# Editing a minibinder against a KTSC domain-containing protein

The target was a KTSC domain-containing protein from Rubritalea profundi.

Target sequence: MLSMVNGTPNKMKPLKILLTLLTLLALTSCSKPAKDLSSYESARAWISSEYTAEVMEPSSRDIHRVEYYPGSPRQWLIVYFNSNKSKGYLYQKFPSSLWADWKAADSKGKWYKLNLKGNRTYFFTPE

Starting binder: IKVIKYDNYWKVYRDGKYLFTVFYFKDGNGDYRYAVVDKEGQPDFYDEDTLEDVIYKAIEDLN

This is the structural model for those sequences.
């Protein structure tokens, strides 16, 4: 009886392992978020999967990371603060001129406080 | 003014009405500071040394 290389007990089914891995990769790729604007988290997940961000990770006491989506129809902005780095604060209708101004500001935190905090022009409200 | 402490944050009320939440966090320079998150969920950042001073200043800022 032939001891076939691919048939040995300790070399089970390399092709099946490869097909399984490809199936898992395909499932992962097909599981991108649906458009869901009913919460900050679902909206953030969809926006980041659908559009390409311009990213700022400044040296700042207050601002952790900012993602601007200029190619999106709503000109989305997502802000992460050092007070809670995992929570993305979502804004809309954010002009590219303000994005350039913020990137140029000496203090990103001061700029946020003066121009964005409480500014209802750019608020996004879930739902 | 009523202050309710939780594990890592404080909720602040006036006359039974929620005003804001205070967080204590490590900033980008590595210093510990306070942040205040209002009812709209947007943070503001404070340099005061004590929770009491942060609360009073944040209340002033509501006016």
């Amino acid at each position: 009886m032939l001891s076939m290389v691919n048939g040995t007990p300790n070399k089970m089914k390399p092709l099946k392992i490869l097909l399984t891995l490809l199936t898992l990769l395909a499932l992962t790729s097909c599981s991108k978020p649906a458009k869901d604007l009913s919460s900050y988290e679902s909206a953030r997940a969809w926006i980041s999967s659908e559009y390409t961000a311009e990213v700022m990770e400044p040296s700042s006491r207050d601002i952790h990371r900012v993602e601007y989506y200029p190619g999106s129809p709503r000109q989305w902005l997502i802000v992460y603060f050092n007070s809670n780095k995992s929570k993305g604060y979502l804004y809309q209708k954010f002009p590219s001129s303000l994005w350039a101004d913020w990137k140029a500001a000496d203090s990103k935190g001061k700029w946020y406080k003066l121009n964005l905090k409480g500014n209802r022009t750019y608020f996004f409200t879930p739902e | 003014i009523k202050v309710i402490k939780y594990d890592n944050y404080w909720k602040v009320y006036r006359d039974g009405k929620y005003l804001f939440t205070v967080f204590y966090f490590k900033d980008g320079n590595g210093d510990y500071r306070y942040a205040v998150v209002d009812k709209e969920g947007q943070p503001d950042f404070y340099d005061e040394d004590t929770l009491e001073d942060v609360i009073y200043k944040a209340i002033e800022d509501l006016n």

All structures and outcomes described here were computed, and none was measured in an experiment.

## F25→V, G28→N, V37→I and D44→S

The first candidate changed both strand and loop positions. The binder's F25 lay against target N82 and S83, its G28 made a backbone-to-backbone hydrogen bond with target R61, and its V37 grazed target Y89. Binder D44 formed a salt bridge with target K113 and rested on K117.

The candidate came out far behind in the prediction, so the starting binder remained the working design. No reliable bound arrangement emerged, and no single edit could be blamed.

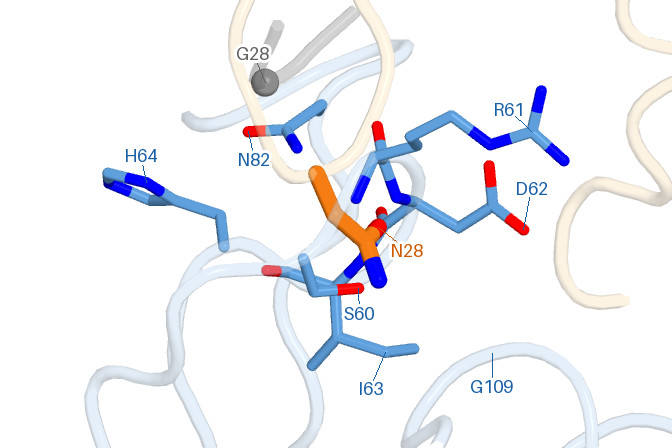
G28→N near target R61, D62 and N82, with the variant overlaid on the earlier pose, the old residue in gray, the new one in orange and the target in blue. Only one of the repeated predictions is pictured each time, with dashes for its possible hydrogen bonds; a bond that most other predictions lack is treated as absent in the text.

## D27→Q, R33→H, Q42→Y and D44→T

Binder D27 and R33 both leaned on target R61, with R33 also forming a salt bridge to target D62. Binder Q42 hydrogen-bonded to the target's G118 backbone and touched F123, while D44 paired with target K113.

This set was predicted to bind far more weakly and was dropped. Its placement was uncertain. Losing several charges together may have undone the electrostatic match.

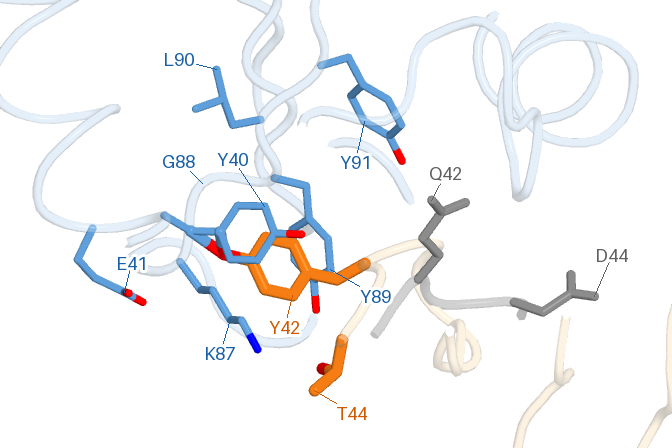
Q42→Y and D44→T, with target residues including K87, Y89 and Y91.

## F25→Y and G28→R

Here the binder's ring beside target N82 and S83 gained a hydroxyl, and the glycine bonded to target R61 became arginine.

The pair was greatly inferior by the score and was discarded. The model found no convincing pose. An arginine might repel R61 or strain a loop suited to glycine, although the tyrosine could also have been responsible.

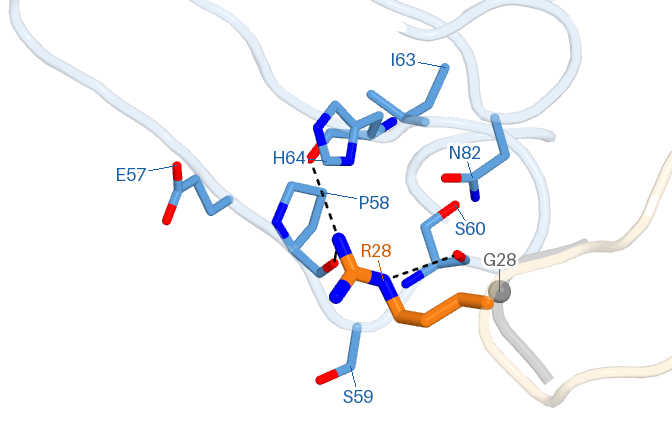
G28→R, with target residues including S59, S60 and N82.

## E40→D

Binder E40, in a loop, formed a salt bridge with target R120. Aspartate kept the charge on a shorter side chain.

The prediction came out about level, and E40 stayed. D40 held no steady target contact, while binder Q42 gained one with target Y91. Either the bridge contributed little or the new contact made up for it.

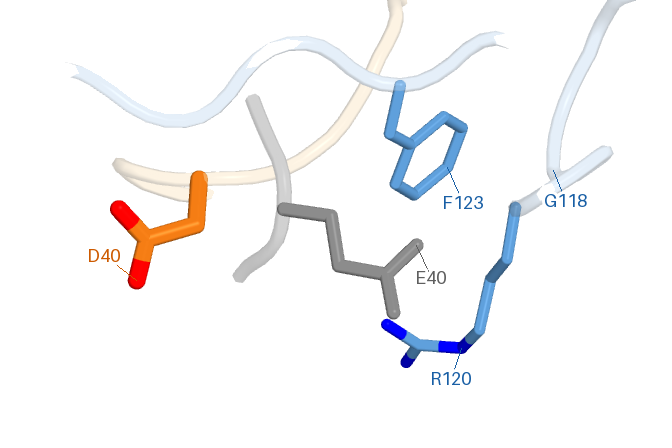
E40→D, with target G118, R120 and F123.

## G41→A

The backbone of binder G41 hydrogen-bonded to target Y89. Alanine added a methyl group to this loop.

That edit was predicted to diminish binding and was not kept. A41 only brushed Y89, and although binder Q42 picked up target Y91, the salt bridges from binder E40 and D44 disappeared. Glycine probably allowed a loop shape that alanine disfavored.

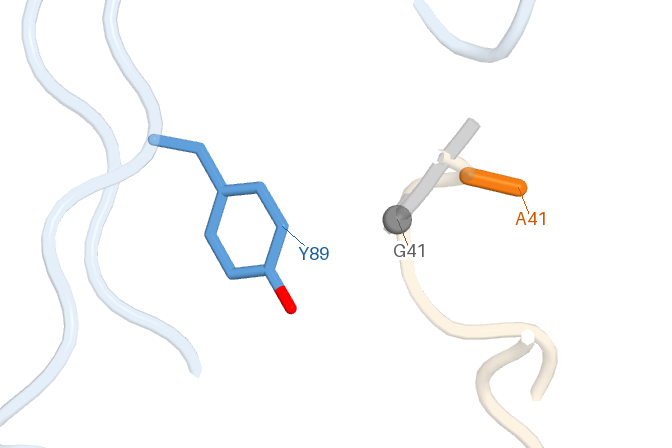
G41→A beside target Y89.

## F25→L, K26→V, P43→V and D47→W

Binder F25 covered target N82 and S83, with neighboring K26 just reaching N82. Binder P43 sat against target F81 and Y89 and hydrogen-bonded through its backbone to Y112, while binder D47 formed a salt bridge with target R61.

The candidate fell far behind in the prediction and was set aside. Without a dependable pose, the effects of losing the rings and the charges could not be separated.

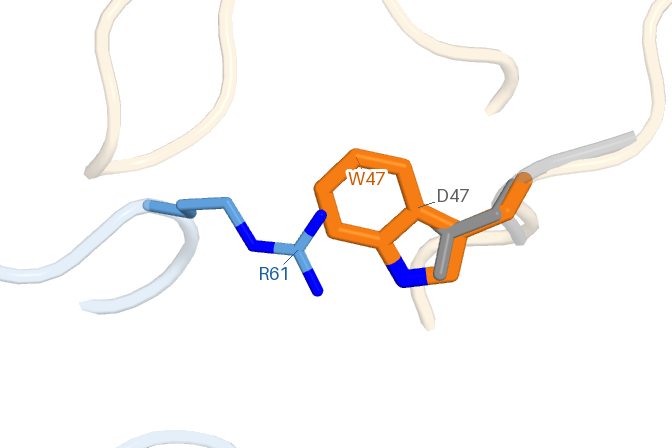
D47→W near target R61, with the variant overlaid on the earlier pose.

## R33→E and P43→M

These edits reversed the binder charge paired with target D62 and replaced the proline nestled against target F81 and Y89.

Predicted binding was much weaker, and neither edit was retained. The complex was not confidently placed. Glutamate might have suited nearby target R61 but repelled D62, and methionine would have lacked proline's rigidity.

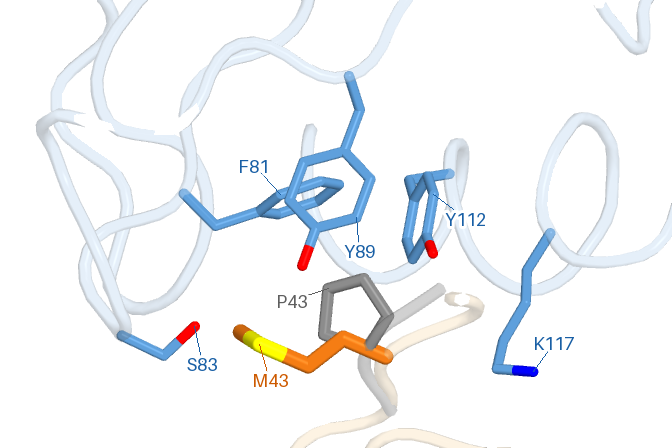
P43→M near target F81, Y89 and Y112, with the variant overlaid on the earlier pose.

## E40→A

This candidate removed the charge from binder E40, the partner of target R120.

It was inferior by the score, so glutamate remained. A40 had no lasting target contact, and binder N29 lost touch with target R61. Since aspartate had also lost the bridge at no evident cost, negative charge here may have mattered more than that particular pairing.

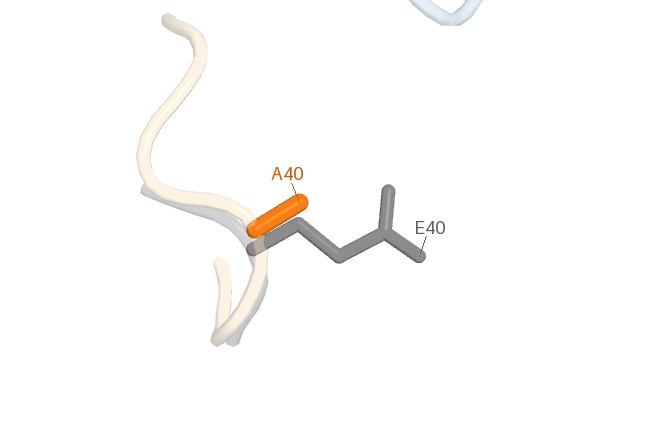
E40→A, with the old binder overlaid on the new pose and no target residue close enough to draw.

## K2→E, E40→K, Q42→H and E48→L

Binder K2 and E48 had no steady target partners. Binder E40 paired with target R120, and Q42 met target G118 and F123.

Together, the edits were predicted to diminish binding sharply and were rejected. No trustworthy pose appeared. A lysine facing R120 was a plausible cause, though it was never tried alone.

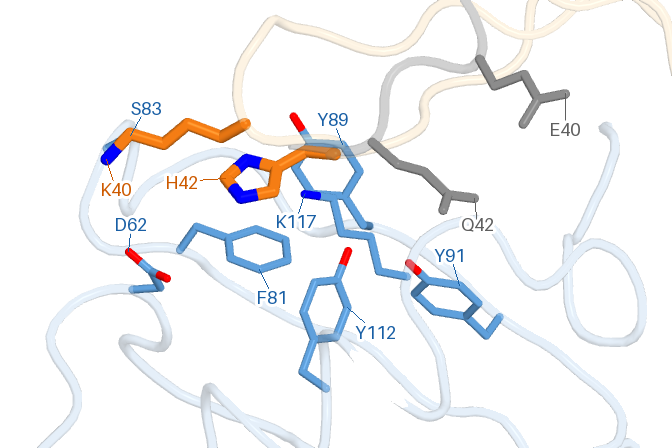
Q42→H and E40→K, with target residues including Y89, Y91 and K117.

## D47→Y

A single edit replaced the binder's loop aspartate, salt-bridged to target R61, with a neutral aromatic residue.

The candidate came out far behind in the prediction, and D47 stayed. The model could no longer position the binder with confidence. Lost charge, added bulk or both could explain this.

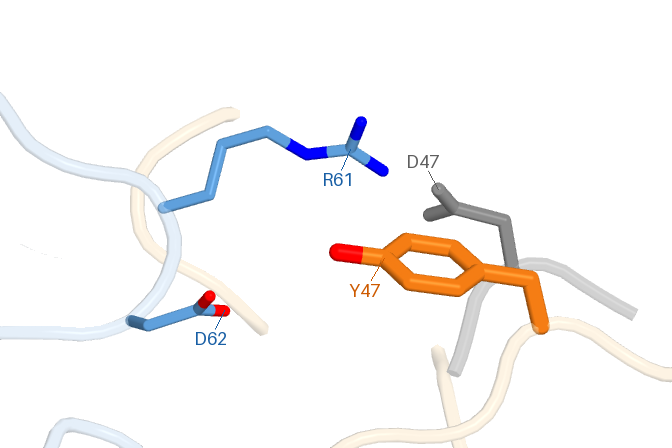
D47→Y, with target R61 and D62.

## G28→N and D47→W

Both binder positions engaged target R61, G28 through its backbone and D47 through its charge.

This combination was predicted to bind much more weakly and was abandoned. Its pose was again unresolved. The result echoed the tyrosine at position 47, but the asparagine's share remained unknown.

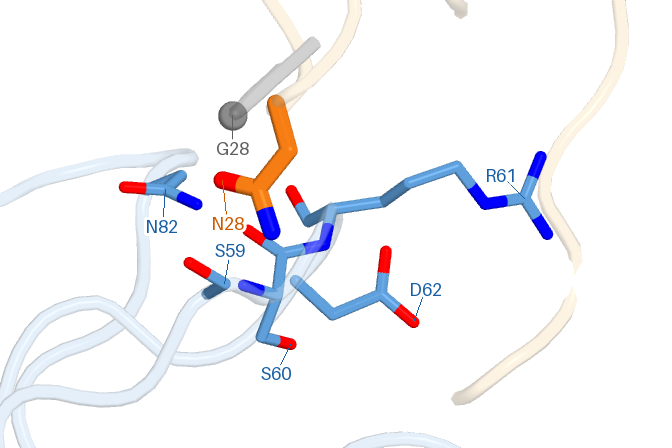
G28→N near target S60, R61 and D62, with the variant overlaid on the earlier pose.

## Q42→D

Binder Q42 hydrogen-bonded to the backbone of target G118 and lay against F123. Aspartate was shorter and negatively charged.

The edit was predicted to boost binding, and this candidate became the working design. D42 kept those contacts and also settled against target Y89, Y91 and K117. It hydrogen-bonded to Y91 and engaged K117 through both a salt bridge and a backbone hydrogen bond.

A compact carboxylate apparently suited this cluster of hydrogen-bond donors and positive charge. The gain came despite the loss of binder N29's contact with target R61, E40's bridge to R120 and G41's bond to Y89.

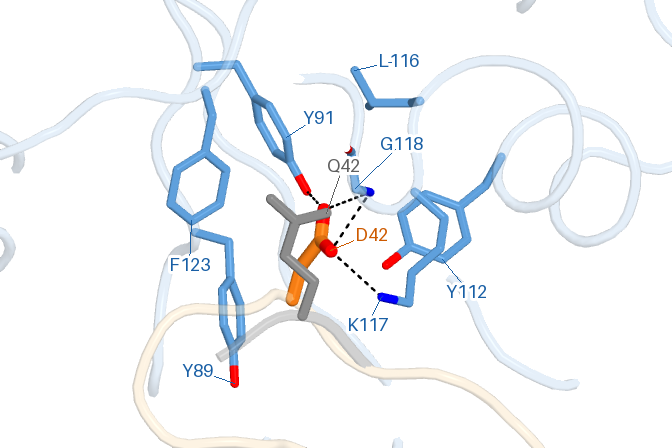
Q42→D among target Y89, Y91, K117, G118 and F123.

## W10→Y and Y24→H

Neither of these aromatic residues in the binder's strands touched the target steadily.

The pair proved superior by the score, and both edits joined D42 in the working design. The new side chains also stayed out of contact. Elsewhere, binder F23 gained a contact with target N84, while binder D47 lost its bridge to target R61. A small adjustment of the sheet was possible, but the contacts did not clearly explain the improvement.

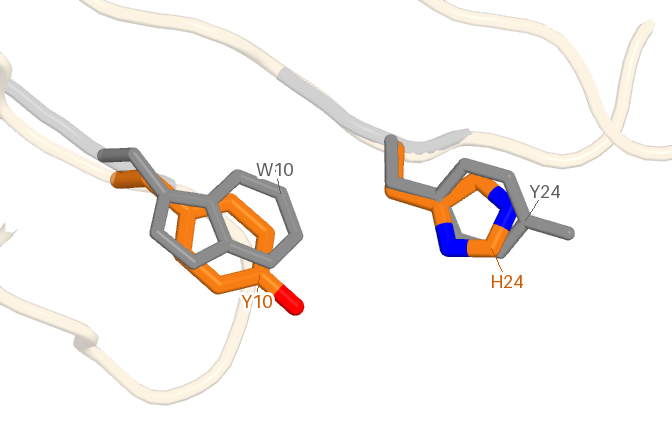
W10→Y and Y24→H, with no target residue close enough to draw.

## K2→E

This edit reversed a charge in the binder's first strand, where K2 had no regular target partner.

Predicted binding was essentially unchanged, so lysine stayed. E2 likewise made no steady contact, consistent with a position outside the interface.

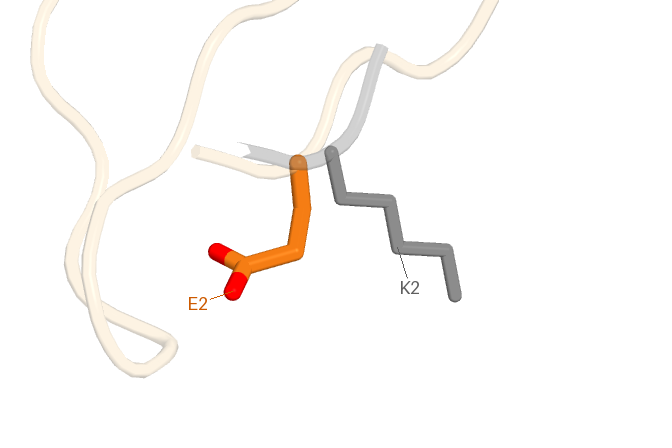
K2→E, with no target residue close enough to draw.

## D27→N

In the working design, binder D27 both rested on target R61 and formed a salt bridge with it. Asparagine offered a similar shape without the charge.

The candidate came out behind in the prediction and was not adopted. N27 still touched R61 but lost the bridge, while binder D47 regained its own. The charge at position 27 therefore seemed to matter, and D47 apparently could not fully substitute for it.

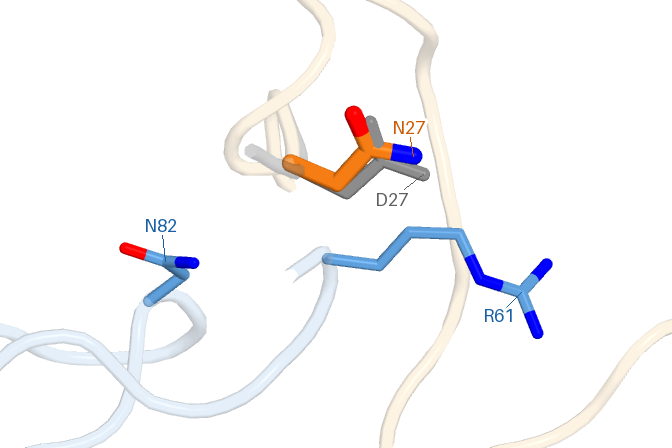
D27→N, with target R61 and N82.

## T21→I, F23→Y, D31→K and Y32→P

Of these binder strand residues, only F23 consistently touched the target, at S83 and N84.

This candidate was predicted to bind more tightly, and all its edits were carried forward. Y23 kept the same partners, and the other new residues made no steady target contact. Binder R33 now pressed against target D62, and D47's bridge to target R61 returned. The edits may have adjusted the sheet, but none could be credited individually.

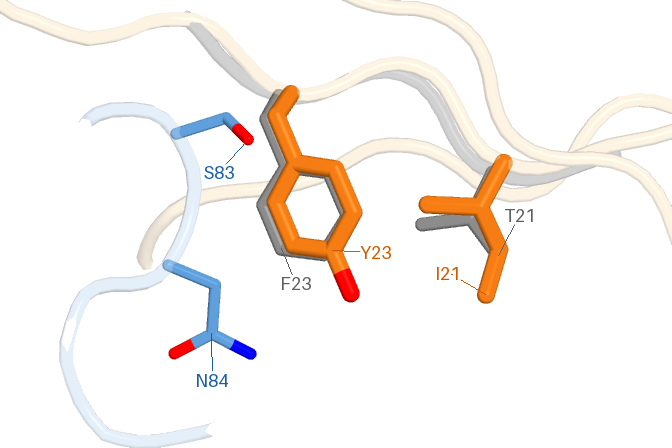
F23→Y and T21→I, with target S83 and N84.

## What this target wants from a binder

The best design combined W10→Y, T21→I, F23→Y, Y24→H, D31→K, Y32→P and Q42→D. It came out far ahead of the starting binder in the prediction, with a confidently modelled interface.

Final binder: IKVIKYDNYYKVYRDGKYLFIVYHFKDGNGKPRYAVVDKEGDPDFYDEDTLEDVIYKAIEDLN

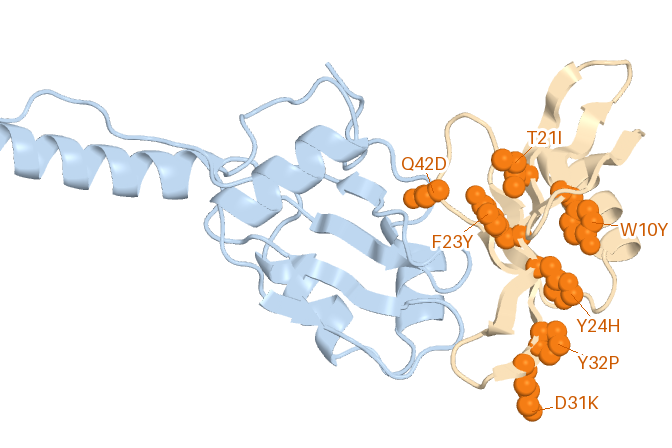
The whole final complex, with the target in pale blue, the binder in pale orange and the side chains that differ from the start as orange spheres.

The predictions favored short acidic side chains facing the target's basic residues. The clearest cases were binder D42, beside target K117 and Y91, and binder D27 and D47, beside target R61. Binder G28 added a backbone bond to R61, and R33 supplied the opposite charge for target D62.

The favored design also placed rings along the interface: binder Y23 and F25 on target N82 through N84, P43 on F81 and Y89, and F45 on D62, F81 and Y112. Binder D44 lay against target K117. These preferences were less certain, because none of these positions was edited alone.

The predictions argued against neutralizing binder D27 or putting a bulky aromatic at position 47 and, at least before D42 was introduced, against alanine at 40 or 41. Every candidate that altered F25, G28, R33, P43 or D44 fell far behind, always with other edits present, so the computed evidence favored leaving those residues in place.